# A minibinder against an alphaproteobacterial methyltransferase

The starting design is a 63-residue minibinder that lays its third strand along an exposed stretch of the target, a methyltransferase from Alphaproteobacteria.

Target sequence: MHVINPAGFEALFRANPDPWNYATSRFEAYKRGILLKACGPTIRGRALELACANGETTRALAPKCLRLLALDASATAVGEASHRLAGMETVTIRQALLPADLPRQPFDLIVVSELLYYLSASDSERLIVSLARSTAPGGRVVLLHHHVDFDDAAQHPNDAHRNAVRSLARIMSIVFHHRDRRFDCVAFARGR

Starting binder: MNILEFLPGLDEEEMKEVASELEVKEQLVWIDPEDGKIYRTQVFETEDGTHIYTVEITEEEAN

Binder residues T50 and I52 pair backbone to backbone with the target's I43 and G45. On one side, the binder's M15 and Y53 rest on the target's L66. On the other, its L28, W30 and Y39 cover a patch formed by the target's P106, A136 and P137. Binder glutamates E12, E26 and E34 form salt bridges with the target's R46, R192 and R133, respectively.

All structures and binding changes here are computed, not measured in the lab. Each mutant is made from the running best, initially the starting design, and compared with it.

## L7I, H51L and I52V

Binder L7 grazes the target's L66 and R67, H51 lies against its I43, and I52 packs on its T42, R44 and G138. The mutant is predicted to perform on par with the running best, and is not kept.

L51 reaches the target's L66 as well as I43, while I7 has no lasting contact and V52 keeps its backbone pairing but packs only on T42. Gains and losses may cancel.

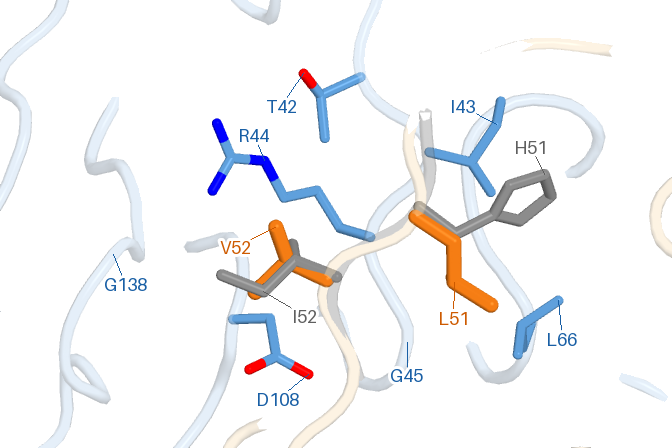
I52V and H51L beside target T42, I43, G45 and L66, with old side chains gray, new ones orange and target residues blue. Here and below, any dashes link polar atoms that lie close in one sampled model; a bond that most other predictions lack is treated as absent in the text.

## Y53H

Binder Y53, in the third strand, rests on the target's G45 and L66. Y53H is expected to leave binding about as it is, so the tyrosine stays.

Histidine touches the same two residues, suggesting that a smaller ring serves just as well.

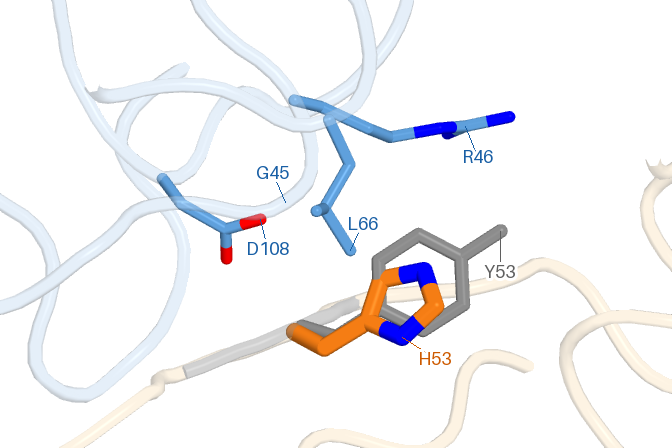
Y53H near target G45, R46, L66 and D108.

## L7P, E12W and I52V

Binder L7 sits in the first helix, brushing the target's L66 and R67. E12, in the second helix, pairs with the target's R46, and I52 belongs to the strand pairing. With these replacements, the binder's hold is predicted to loosen sharply, and they are discarded.

No reliable pose emerges. Proline may disrupt the helix, and tryptophan cannot form a salt bridge, but neither is tested alone.

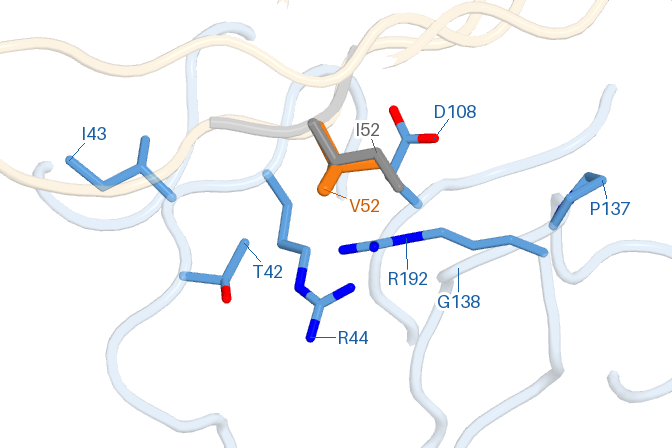
I52V near target T42, I43, R44 and G138.

## L10M

Binder loop residue L10 hydrogen-bonds to the target's R67 through its backbone. With L10M in place, the modelled binder plausibly binds about the same, and the running best stands.

Methionine keeps the bond, as expected for a contact that does not use the side chain.

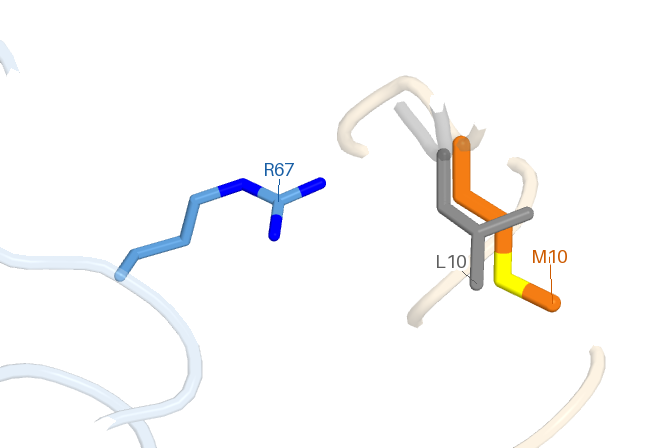
L10M beside target R67.

## Y39S

Binder Y39, in the second strand, packs against the target's P106. In silico, Y39S should lower affinity greatly, and it is dropped.

The mutant has no dependable placement on the target. Aromatic rings stack well on proline, and serine is probably too small to cover it. The ring may also support the binder's own fold.

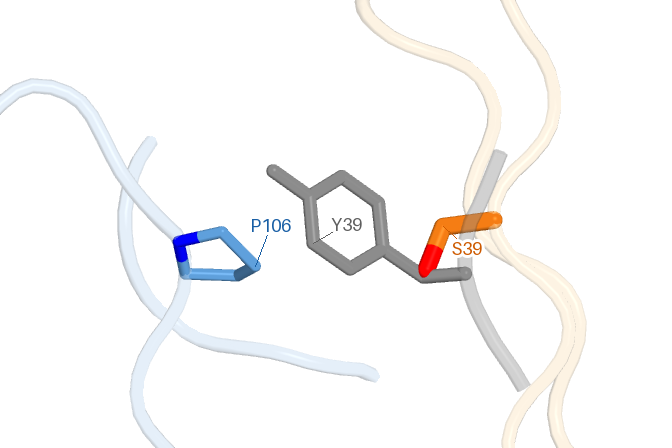
Y39S near target P106, overlaid on the earlier design's pose.

## H51L

Binder H51, midway along the pairing strand, touches the target's I43. This mutant is predicted to perform far better than the running best, and takes its place.

Leucine contacts both I43 and L66 on the target, and probably suits these hydrocarbon side chains better than polar histidine does. Binder P8 also settles on the target's L66, and T50 on its T42. The first mutant carried H51L with no net gain, which suggests that L7I, I52V or both offset it.

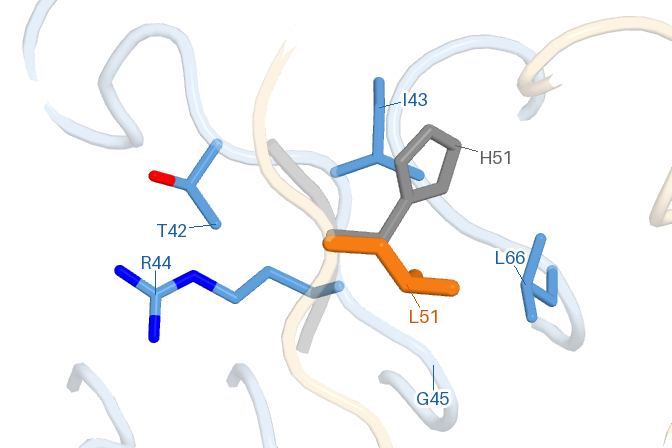
H51L among target T42, I43, R44, G45 and L66.

## L4P and D32E

Binder L4, in the first helix, leans on the target's I43, while D32 only skims its P106. The pair is expected to weaken binding, and is set aside.

P4 loses steady contact, and E32 merely brushes the target's R133. Lost hydrophobic cover or a disturbed helix could be responsible, though D32E may contribute.

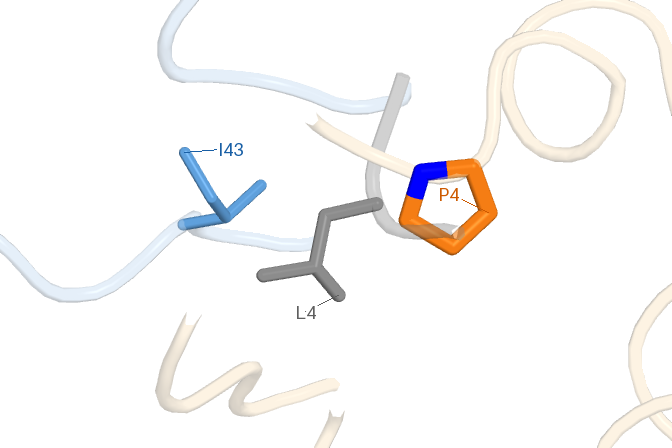
L4P beside target I43.

## E26R, E34Q and Y53D

Binder E26 and E34 form salt bridges with the target's R192 and R133, and Y53 lies on its G45 and L66. With all three replaced, the binder's grip is predicted to stay much the same, so nothing carries forward.

R26 brings like charge near the target's R192. Q34 hydrogen-bonds to the target's R104 and S134, while D53 pairs with its R67 but sits near the acidic D108. Binder P8 and L10 lose their bonds to R67, and E12 its bridge to R46. The new polar contacts may compensate for the lost ones.

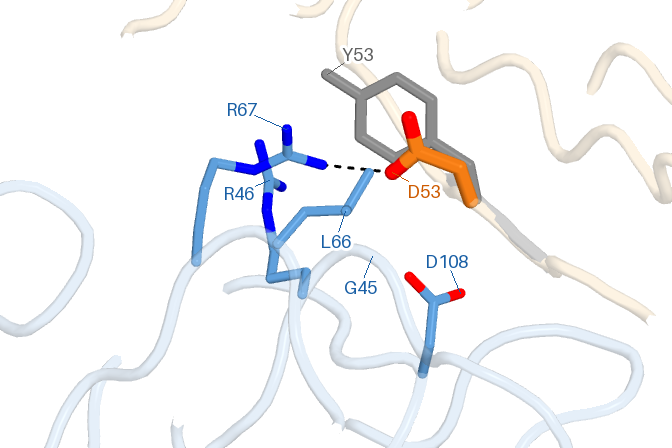
Y53D among target G45, R46, L66, R67 and D108.

## P8D, G9D and I52V

Binder P8 packs on the target's L66 and makes a backbone hydrogen bond to its R67. G9 has no regular contact, and I52 rests on the target's T42. With these replacements, the modelled binder plausibly binds much worse, and they are not retained.

D8 touches the target's T90 instead, D9 finds no partner, and V52 keeps isoleucine's contacts. Charge beside the target's hydrophobic L66 is a possible cause, although the three effects cannot be separated.

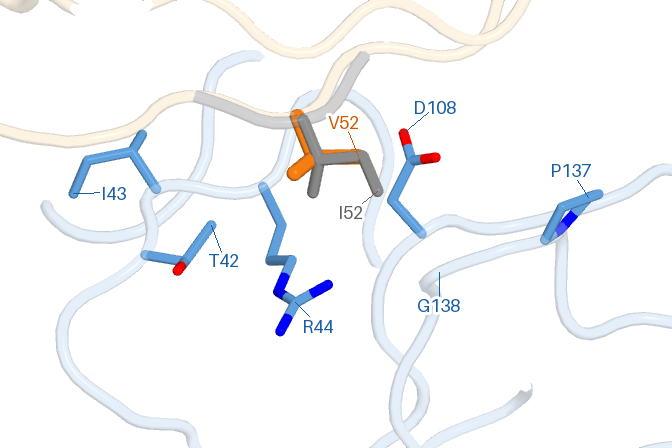
I52V near target T42, I43, R44 and G138.

## L4F

Binder L4 covers the target's I43 from the first helix. In silico, L4F should not appreciably alter affinity, and the leucine stays.

Phenylalanine packs on the same residue, and binder L7 gains contact with the target's L66. Either large hydrophobic side chain seems adequate.

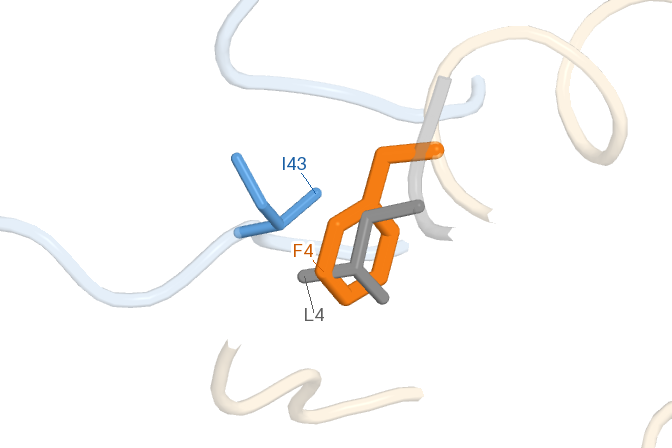
L4F beside target I43.

## E12Q and Y39F

Binder E12 pairs with the target's R46, and Y39 lies on its P106. The mutant is predicted to perform worse than the running best, which is unchanged.

F39 still packs on the proline, whereas Q12 loses the salt bridge and only grazes the target's R67. Binder E34 also stops packing on the target's R133. The missing charge is a tempting explanation, but that bridge vanished earlier without net cost, and tyrosine's hydroxyl may matter too.

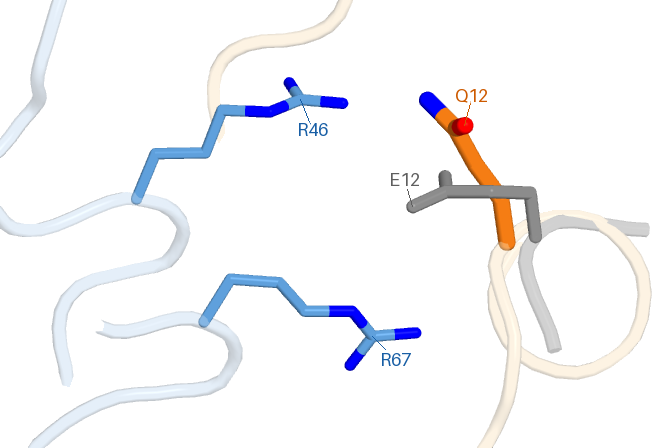
E12Q near target R46 and R67.

## I52W

Binder I52 packs on the target's T42 and pairs by backbone with its I43 and G45. I52W is expected to weaken binding, and is left behind.

Tryptophan preserves the pairing and additionally reaches the target's R44, G138 and R192. These contacts do not explain the decline, though a bulky ring may fit less comfortably here than a β-branched side chain.

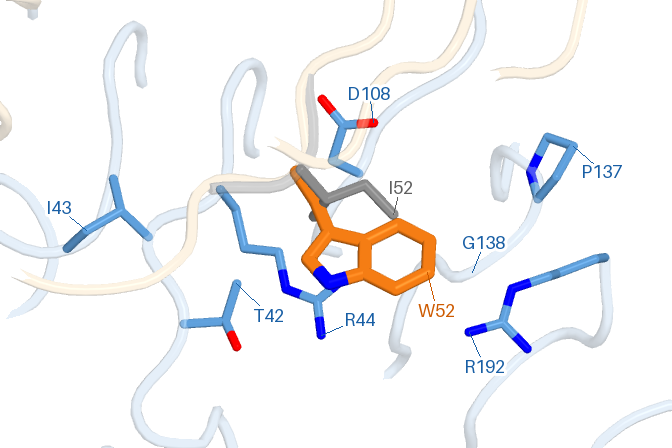
I52W among target T42, R44, G138 and R192.

## L10Q, T50I and T54Y

Binder L10 bonds by backbone to the target's R67, and T50 to its I43. T54 hydrogen-bonds to the target's D108 and packs on its A136. With these replacements, the binder's hold is predicted to slacken severely, so none is adopted.

The complex has no trustworthy pose. Tyrosine may be too large for threonine's place beside the target's D108, but the other replacements could share the blame.

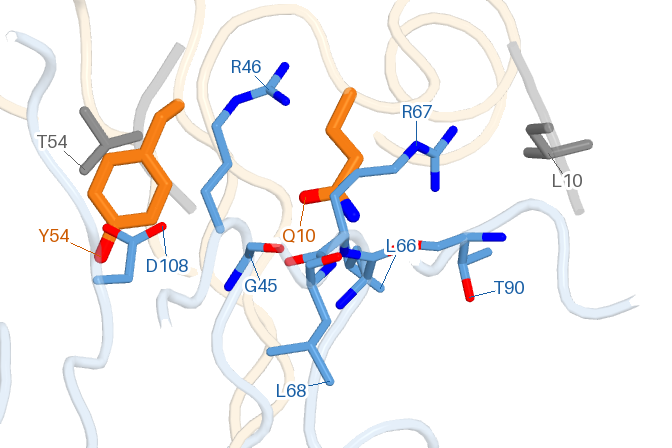
T54Y and L10Q near target R46, R67 and D108, overlaid on the earlier design's pose.

## M15K, Y39R and V43L

Binder M15 rests on the target's L66 and Y39 on its P106, while binder V43, in the second strand, has no consistent contact. The modelled mutant plausibly binds far worse, and is discarded.

Its position on the target is uncertain. Two nonpolar contacts are handed to positive side chains, which probably suit this arginine-rich face poorly, though no single replacement can be singled out.

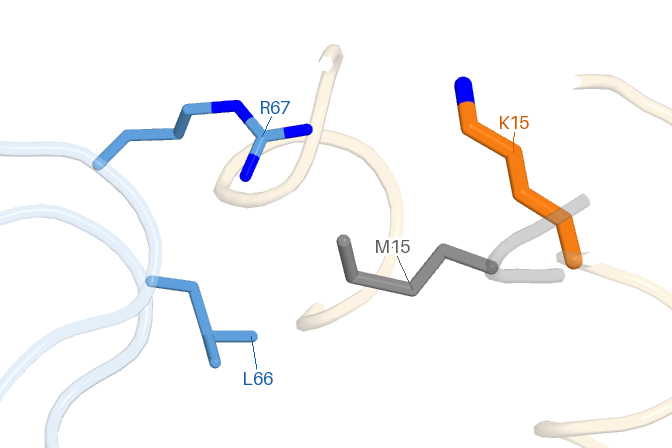
M15K near target L66 and R67, overlaid on the earlier design's pose.

## M15N, E26P and T41M

Binder M15 touches the target's L66, E26 pairs with its R192, and T41 lightly contacts its A136 and P137. In silico, this set should lower affinity steeply, and it goes no further.

No convincing pose is found. Asparagine offers little hydrophobic surface, proline may distort the first strand, and methionine may crowd the interface. Any of these could contribute.

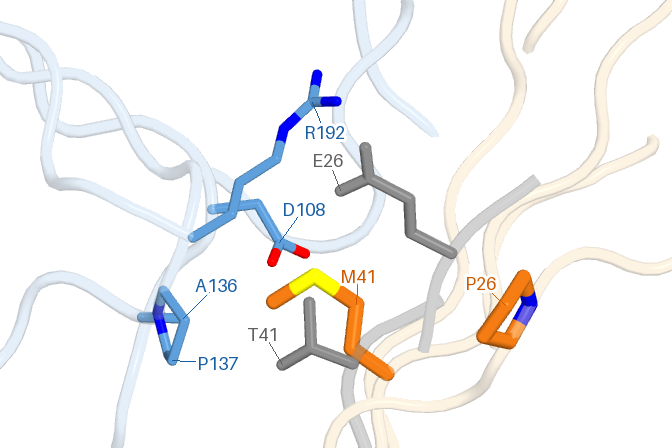
T41M and E26P near target A136, P137 and R192, overlaid on the earlier design's pose.

## E26D and Y53R

Binder E26 bridges to the target's R192, and Y53 packs on its G45 and L66. The mutant is predicted to outperform the running best, and both replacements carry forward.

D26 keeps the salt bridge with a shorter side chain, while R53 packs only on the target's G45. With no new contact, the gain is unexplained and belongs to the pair.

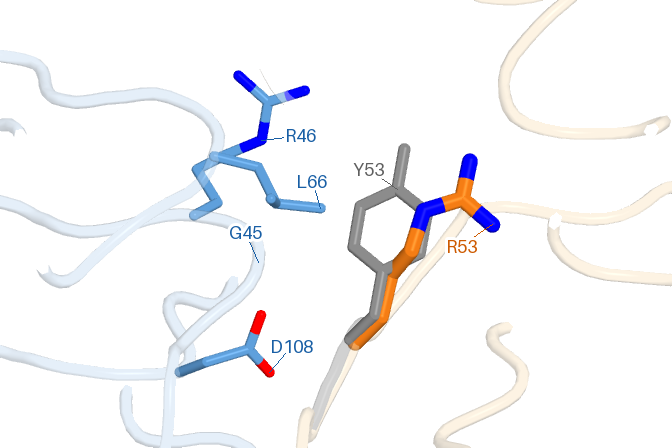
Y53R near target G45, R46, L66 and D108.

## L4F, P8A and D11E

Binder L4 lies on the target's I43, P8 contacts its L66 and R67, and loop residue D11 skims R67. Together, the replacements are expected to improve binding, and this mutant becomes the running best.

F4 and A8 keep their predecessors' contacts, and E11 has no stable partner. Alanine may steady the helix, but that is conjecture. L4F alone was neutral on the earlier background, so the gain probably involves the other replacements.

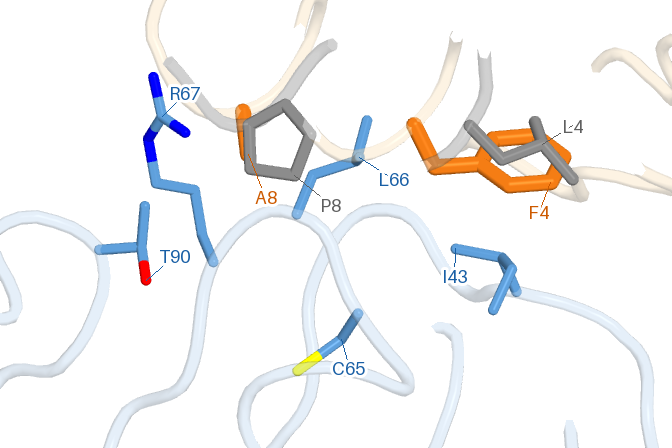
P8A and L4F near target I43, L66 and R67.

## The overall best design

The best design carries L4F, P8A, D11E, E26D, H51L and Y53R. It is predicted to bind far better than the start, with a confidently modelled interface.

Final binder: MNIFEFLAGLEEEEMKEVASELEVKDQLVWIDPEDGKIYRTQVFETEDGTLIRTVEITEEEAN

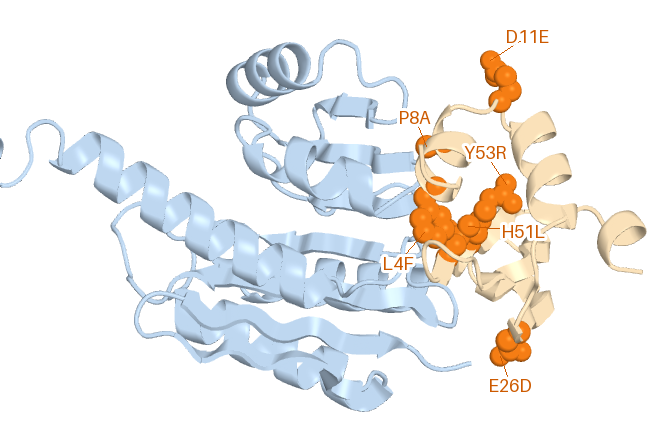
The final complex, with the target pale blue, the binder pale orange and side chains that differ from the start as orange spheres.

## What this target wants

The predictions favor a binder strand paired with the target's I43 and G45, with hydrophobic cover over its I43 and L66. Leucine at binder position 51 gives the clearest single gain, and is surrounded by leucine or phenylalanine at 4, L7, A8 and M15. Position 52 favors isoleucine over tryptophan, and T54 supplies hydrogen bonds to the target's D108. Position 53 is more permissive.

Over the target's P106, A136 and P137, the favored designs keep binder L28, W30 and Y39, with serine at 39 especially costly. They also keep acids at binder positions 12, 26 and 34 facing the target's arginines, although the individual salt bridges appear negotiable.

On weaker evidence from combined replacements, the predictions advise against new prolines in the first helix or strand, acids at positions 8 and 9, polar residues at 15 and a bulky ring at 54.